# Side-chain preferences at the surface of an HPt domain

A histidine exposed on a helix is the signature residue of HPt domains. The target here is an HPt domain-containing protein from unclassified Oleiphilus, and the binder is a 64-residue, two-helix minibinder. All structures and shifts in binding come from computation, not experiment.

Target sequence: MIDIDALSARLGNNATIVEKILGIFTTQYDSGAPVFESAITSGNTEEIYHLAHSLKGALANMCADEDAAAAAELESAARSGEIPEAHLVSEMEARIRAINEQIHTHLG

Starting binder: SAELIEQLFELLELLEELIREAENGKGSGEEARTLPNIARVIFNFIRSNYYSLERRRRRARRSQ

This is the structural model for those sequences.
């Protein structure tokens, strides 16, 4: 989950900037479609790596460190040329949905 | 997507306004002190999305 108080303090308590950053995440990750499905189905580990790396960076940027660690696990498997285990992917997708819900609740 | 690109530019415009206010002595001291953190967060979003933005441009070109 995003530590919104930590994120806000990091951004000088500027609510406008905090809200715009949260909105960028939902624009990218709240499409209704699972983030990793296409890359896993095609066996494209390079694409999985880039998706996981981008997600890890976005989550860390928003002070969602536990969720970023989950993305880092997918990134590590893909970097080794492996398809991440299905339960890890499902857990990551559930984390993304929970974060999207958190953001929508915060933005009202 | 065009929406993502617009949002990134809007955030960059807000950052530029804050920098201009700090240079003119009009912004709060706290906001001025955190400008590097704000810029780093914005830059990291742009950087972490680079490959996604590049793929979408290639698809958009093929669709047009």
């Amino acid at each position: 989950m995003i530590d919104i108080d930590a994120l806000s303090a990091r951004l000088g308590n500027n609510a406008t900037i905090v809200e715009k950053i949260l909105g960028i995440f939902t624009t990218q990750y709240d499409s209704g479609a699972p983030v990793f499905e296409s890359a896993i189905t095609s066996g494209n580990t390079e694409e999985i790596y880039h998706l996981a790396h981008s997600l890890k960076g976005a989550l860390a940027n928003m002070c969602a460190d536990e969720d970023a660690a989950a993305a880092a696990e997918l990134e590590s498997a893909a970097r080794s040329g492996e398809i991440p285990e299905a339960h890890l992917v499902s857990e990551m997708e559930a984390r993304i949905r929970a974060i999207n819900e958190q953001i929508h609740t915060h933005l009202g | 997507s065009a929406e993502l690109i617009e949002q990134l530019f809007e955030l960059l415009e807000l950052l530029e306004e804050l920098i201009r206010e700090a240079e003119n002595g009009k912004g709060s001291g706290e906001e001025a002190r955190t400008l590097p953190n704000i810029a780093r967060v914005i830059f990291n979003f742009i950087r972490s999305n680079y490959y996604s933005l590049e793929r979408r441009r290639r698809r958009a070109r093929r669709s047009q």

Initially, the binder's first helix lies along target Lys20, Ile24 and Thr27, while its second runs from target Gly12 past Asn61 to His50. Each design makes substitutions in the best binder so far, called the reference, and is compared with it.

## 1. Positions 44 and 49

With serine in place of Asn44 and methionine in place of Asn49, the design scores above the starting binder and becomes the reference. Asn44 only grazes target Asn61, whereas serine hydrogen-bonds to it. Methionine gives up a hydrogen bond to target Gln28 but rests against both that residue and the nonpolar Ile24. Either substitution could supply the gain.

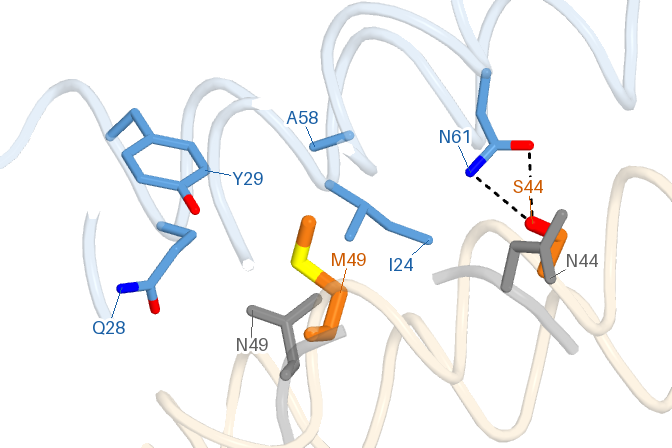
Met49 and Ser44 near target Ile24, Gln28 and Asn61, with old side chains gray, new ones orange and target residues blue. In every panel, a dashed line is a polar contact in that particular model; the discussion ignores those that don't recur across predictions.

## 2. Positions 10, 14 and 49

Aspartate in place of Glu10, glutamate in place of Leu14 and alanine in place of Met49 are together expected to reduce affinity. The shorter acid at position 10 loses the salt bridge to target Lys20, Glu14 loses target Thr16, and alanine falls short of target Ile24 and Gln28. None is retained.

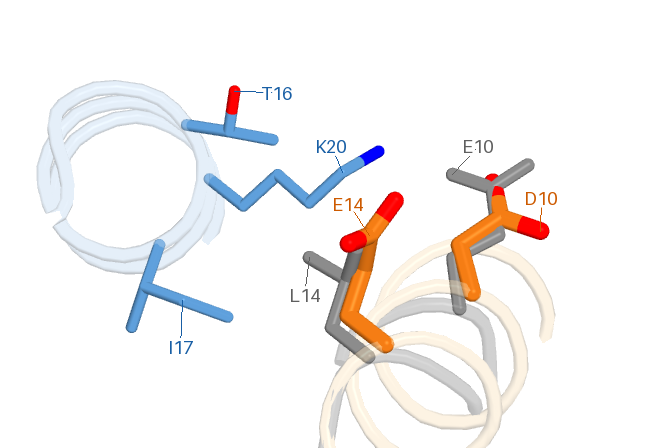
The Glu14 and Asp10 substitutions beside target Thr16, Ile17 and Lys20.

## 3. Positions 49 and 51

A design with lysine in place of Met49 and phenylalanine in place of Tyr51 scores below the reference and is dropped. Neither new residue holds a steady contact, giving up target Ile24, Gln28 and His50 at these positions. Lysine's charge may suit the partly nonpolar patch poorly.

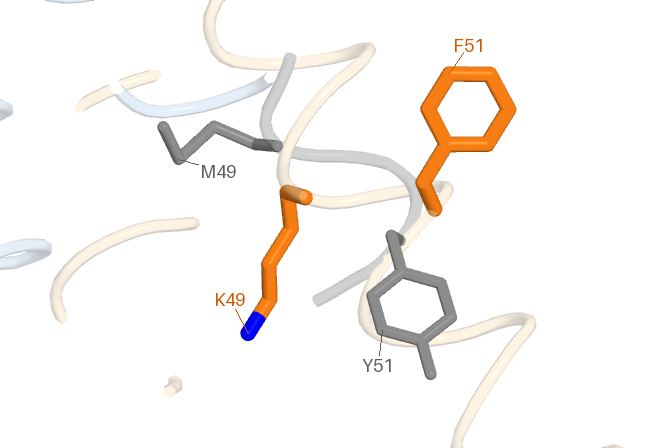
The Lys49 and Phe51 substitutions, with the old binder superimposed on the new pose.

## 4. Positions 11 and 31

Tyrosine in place of Leu11, with serine in place of Glu31, scores far below the reference, which stands. Leu11 nestles among target Lys20, Ile21 and Ile24, and Glu31 hydrogen-bonds to target Asn14. The variant cannot be placed reliably on the target, so crowding by the larger ring is only a conjecture.

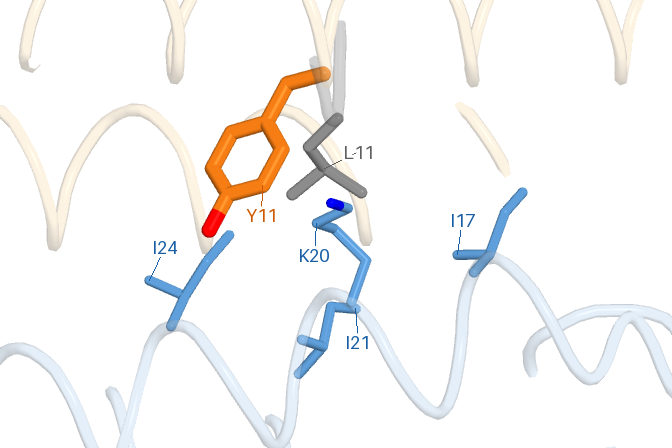
The Tyr11 variant overlaid on the earlier pose, beside target Ile17, Lys20, Ile21 and Ile24.

## 5. Positions 51 and 56

Valine in place of Tyr51 and alanine in place of Arg56 leave predicted affinity about the same, and the reference stays. Contact with target His50 fades and a marginal touch on target Gln28 disappears, suggesting that neither contributes much here.

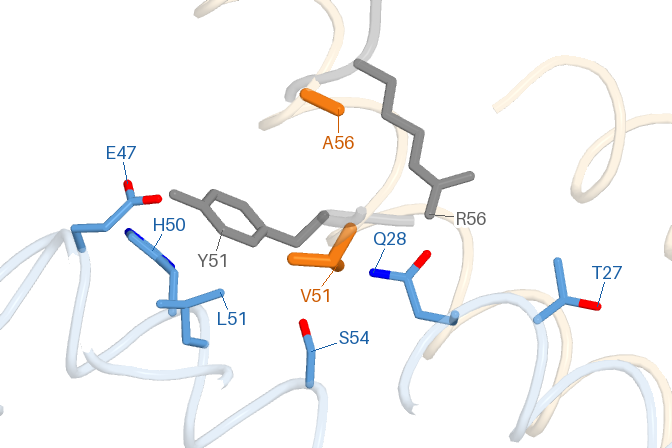
The Val51 and Ala56 substitutions with target Gln28, His50 and Ser54.

## 6. Positions 3 and 34

Glycine in place of Glu3 and glutamine in place of Thr34 are expected to enhance affinity, and both carry forward. Position 3, in a loop, lets go of target Thr27. Where threonine merely brushes target Gly12, the longer glutamine hydrogen-bonds to its backbone. That reach may help, although the two substitutions are not tested separately.

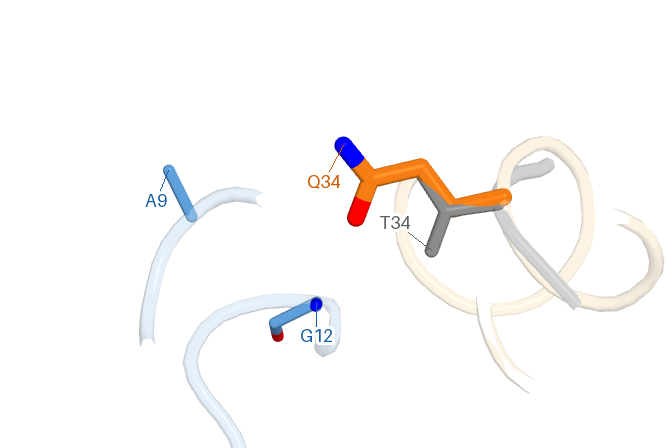
The Gln34 substitution beside target Ala9 and Gly12.

## 7. Positions 11 and 52

With alanine in place of both Leu11 and Ser52, the design scores level with the reference and is not adopted. Position 11 loses most of its contact with target Lys20, Ile21 and Ile24, and position 52 its hydrogen bond to target Gln28. New contacts elsewhere may compensate, but they do not clearly explain this tolerance.

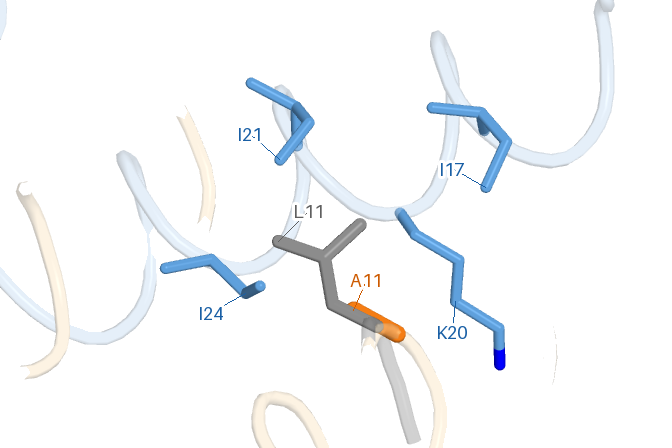
The Ala11 substitution facing target Ile17, Lys20, Ile21 and Ile24.

## 8. Positions 34 and 48

Methionine in place of Gln34, paired with leucine in place of Ser48, scores below the reference and is discarded. Methionine touches target Arg10 and Gly12, but its side chain cannot donate glutamine's hydrogen bond. Leucine keeps target Gly57 while losing Ala58, and nearby binder contacts with target Asn61 thin out.

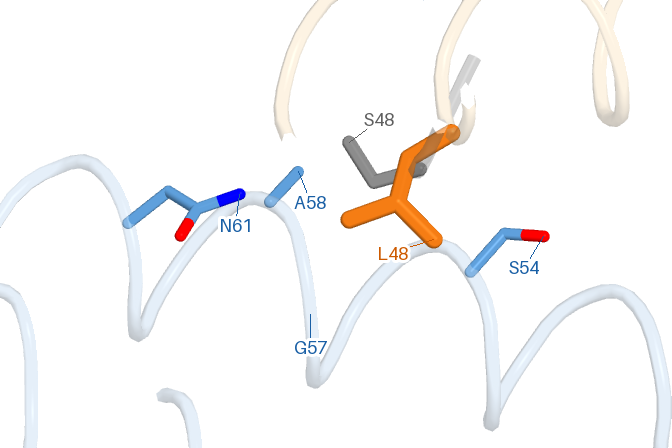
The Leu48 substitution near target Ser54, Gly57, Ala58 and Asn61.

## 9. Positions 11 and 45

Isoleucine in place of Leu11 and methionine in place of Phe45 are expected to reduce affinity sharply, so neither is kept. Isoleucine preserves leucine's partners. Methionine still meets target Ile21 and Ile24 but loses Ala58, Asn61 and Met62, suggesting that a flexible chain cannot span the two target helices as the ring does.

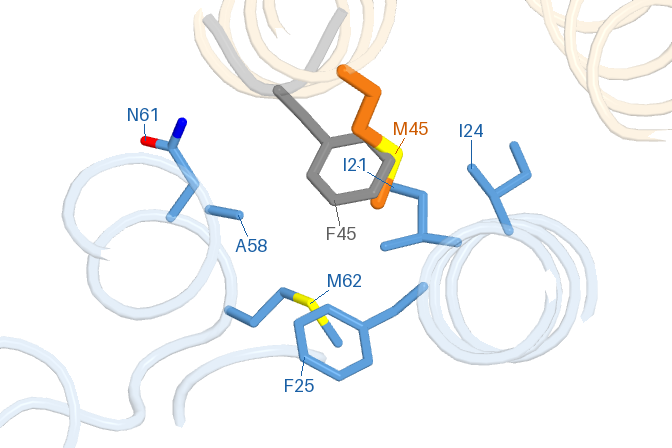
The Met45 substitution amid target Ile21, Ile24, Ala58, Asn61 and Met62.

## 10. Positions 34 and 55

Combining histidine in place of Gln34 with isoleucine in place of Arg55 scores below the reference, which remains. Histidine touches target Gly12 without the backbone hydrogen bond. Isoleucine keeps target Leu51 but forfeits the salt bridge to target Glu47, which binder Arg59 takes over. Either loss could matter.

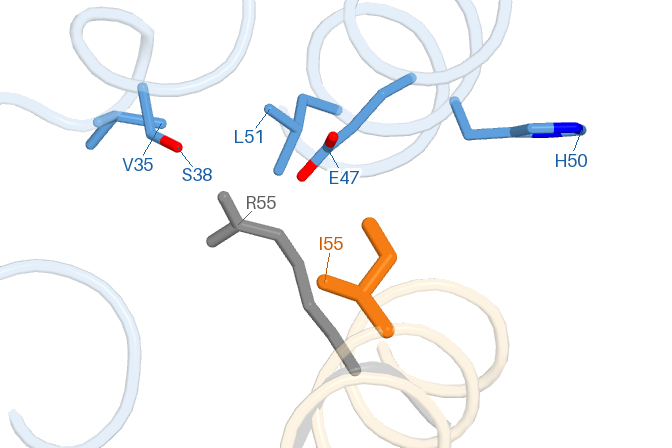
The Ile55 substitution near target Glu47, His50 and Leu51.

## 11. Positions 48, 55 and 59

Histidine in place of Ser48, isoleucine in place of Arg55 and glutamine in place of Arg59 together score above the reference and carry forward. Position 48 shifts from target Gly57 and Ala58 to Ser54 and Gly57, small residues that plausibly leave room for a ring. Ile55 exchanges the salt bridge for contact with target Glu47, His50 and Leu51, while position 59, previously free, hydrogen-bonds to that glutamate. Since Ile55 also appears in design 10, the accompanying substitutions seem to matter.

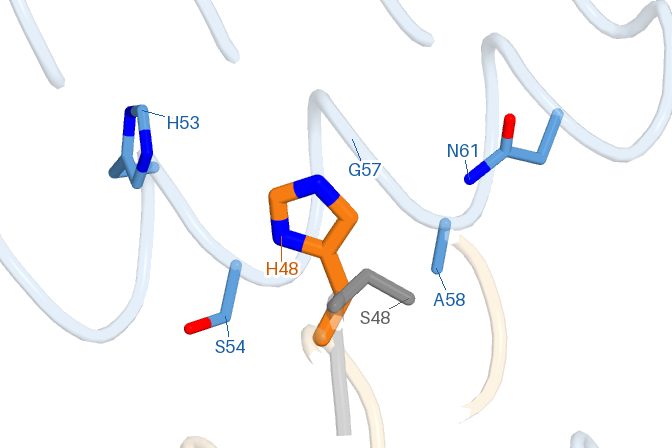
The His48 substitution beside target His53, Ser54, Gly57 and Ala58.

## 12. Positions 42, 53 and 56

Valine in place of Ile42, with alanine in place of both Leu53 and Arg56, hardly alters predicted affinity, and the reference holds. Valine recedes from target Ile17, position 53 remains peripheral, and Ala56 loses a hydrogen bond to target Ser31. These contacts appear dispensable.

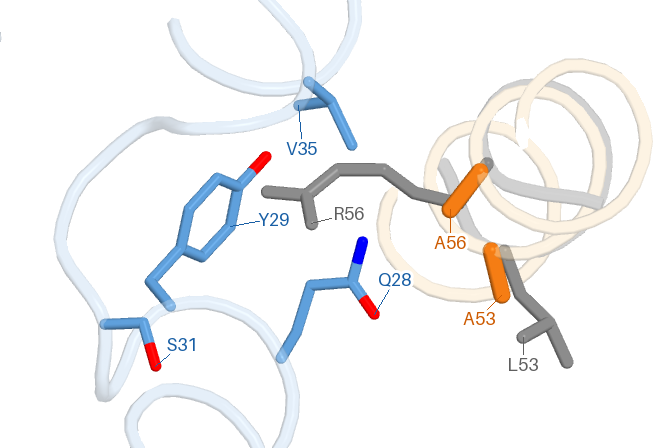
The Ala56 and Ala53 substitutions with target Gln28, Tyr29 and Ser31.

## 13. Positions 14 and 41

With isoleucine in place of Leu14 and threonine in place of Val41, the design roughly matches the reference without replacing it. Isoleucine keeps target Ile17 but loses Thr16 and Lys20. Threonine, shaped much like valine, still meets target Arg10 and Leu11.

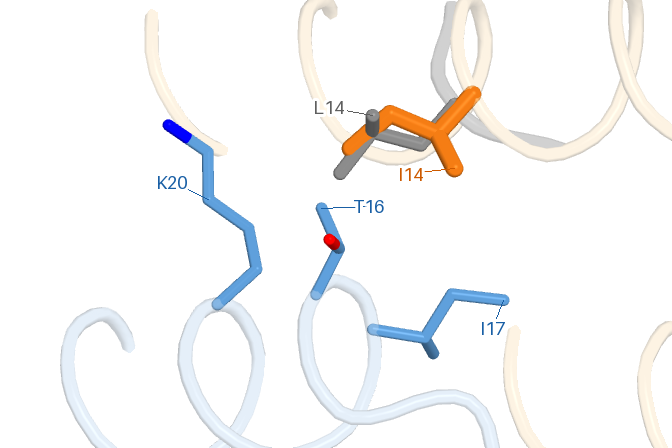
The Ile14 substitution alongside target Thr16, Ile17 and Lys20.

## 14. Positions 41, 45 and 59

Proline in place of Val41, leucine in place of Phe45 and leucine in place of Gln59 score far below the reference and are set aside. Of the phenylalanine's pocket, Leu45 reaches only target Ile21. Proline loses target Leu11 and may distort the binder's helix, while Leu59 cannot hydrogen-bond to target Glu47. All three could contribute.

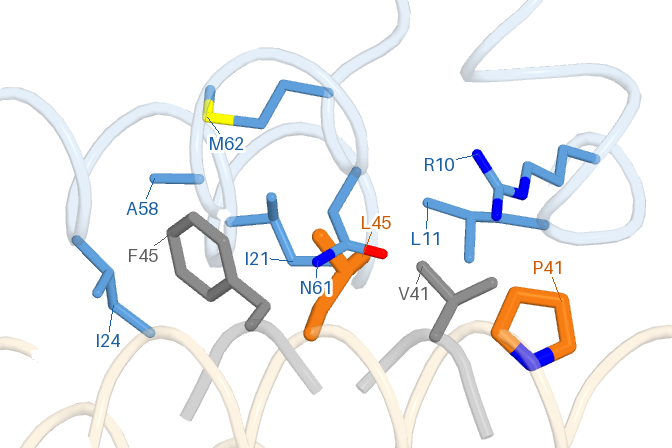
The Leu45 and Pro41 substitutions with target Arg10, Leu11, Ile21 and Met62.

## 15. Positions 45 and 49

Arginine in place of Phe45 and tyrosine in place of Met49 are predicted to reduce affinity, leaving the reference unchanged. Arginine touches target Ala58 and hydrogen-bonds to Asn61 but abandons the rest of the pocket, which probably disfavors a charge. Tyrosine loses methionine's hold on target Ile24, Gln28 and Tyr29.

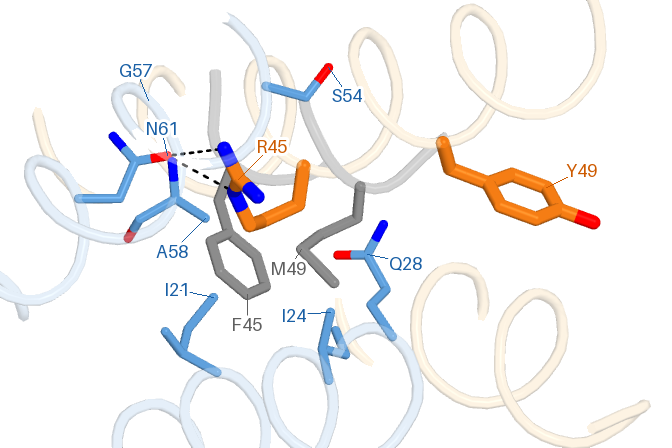
The Arg45 and Tyr49 substitutions near target Ile24, Gln28, Ala58 and Asn61.

## 16. Positions 4 and 51

Valine in place of both Leu4 and Tyr51 scores on a par with the reference and is not carried forward. Val4 maintains contact with target Thr27 and Gln28. Val51 loses target His50, hydrogen bond included, again at little apparent cost.

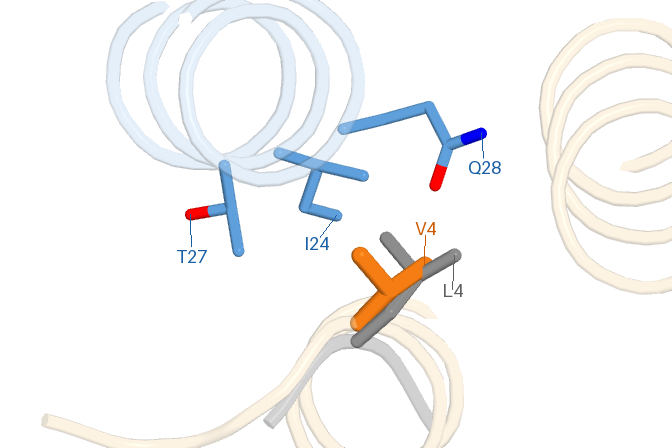
The Val4 substitution beside target Ile24, Thr27 and Gln28.

## 17. Positions 8 and 14

Alanine in place of Leu8 and arginine in place of Leu14 are expected to reduce affinity, and neither is adopted. Alanine no longer reaches target Ile24. Arginine retains leucine's partners but brings positive charge near target Lys20, so either lost packing or repulsion could be responsible.

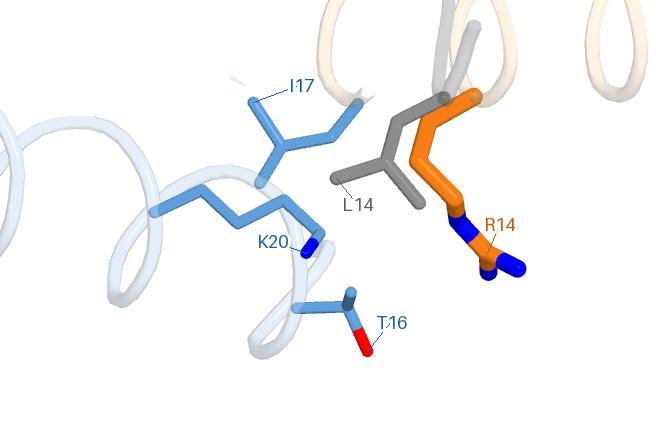
The Arg14 substitution against target Thr16, Ile17 and Lys20.

## What the predictions favor

Design 11 is the best overall and scores far above the start, carrying Gly3, Gln34, Ser44, His48, Met49, Ile55 and Gln59.

Its sequence: SAGLIEQLFELLELLEELIREAENGKGSGEEARQLPNIARVIFSFIRHMYYSLEIRRRQARRSQ

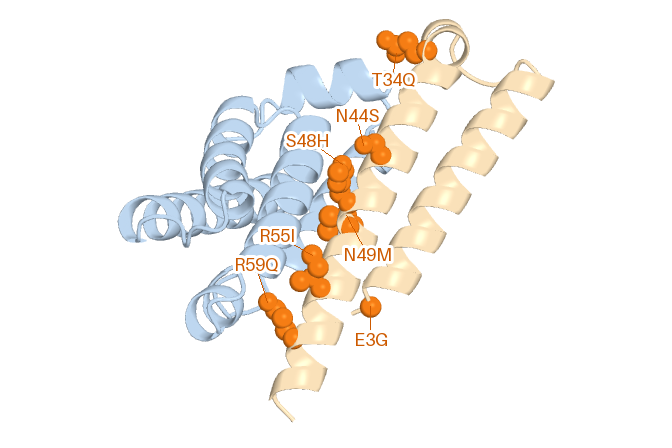
The final complex, with the target pale blue, the binder pale orange and side chains that differ from the start as orange spheres.

The predictions favor a nonpolar center. Binder Phe45 fills the pocket formed by target Ile21, Ile24, Phe25, Ala58, Asn61 and Met62, while flexible Met49 and aliphatic Leu8 cover target Ile24. Every design that replaces one of these binder residues scores lower, though always alongside other substitutions.

Around this center, the favored binder has a small hydrogen-bonding residue at 44 for target Asn61, glutamate at 10 for target Lys20, and the combination of His48, Ile55 and Gln59 along the target helix bearing Glu47. Glutamine is preferred at 34, although its bond to target Gly12 can lapse without evident cost. Binder positions 4, 42, 51, 52, 53 and 56 tolerate smaller side chains, and position 11 accepts even alanine.

With the same caution about combined substitutions, the predictions argue against losing the ring at 45, placing alanine, lysine or tyrosine at 49, or introducing a bulky aromatic at 11, either charge at 14 or proline at 41.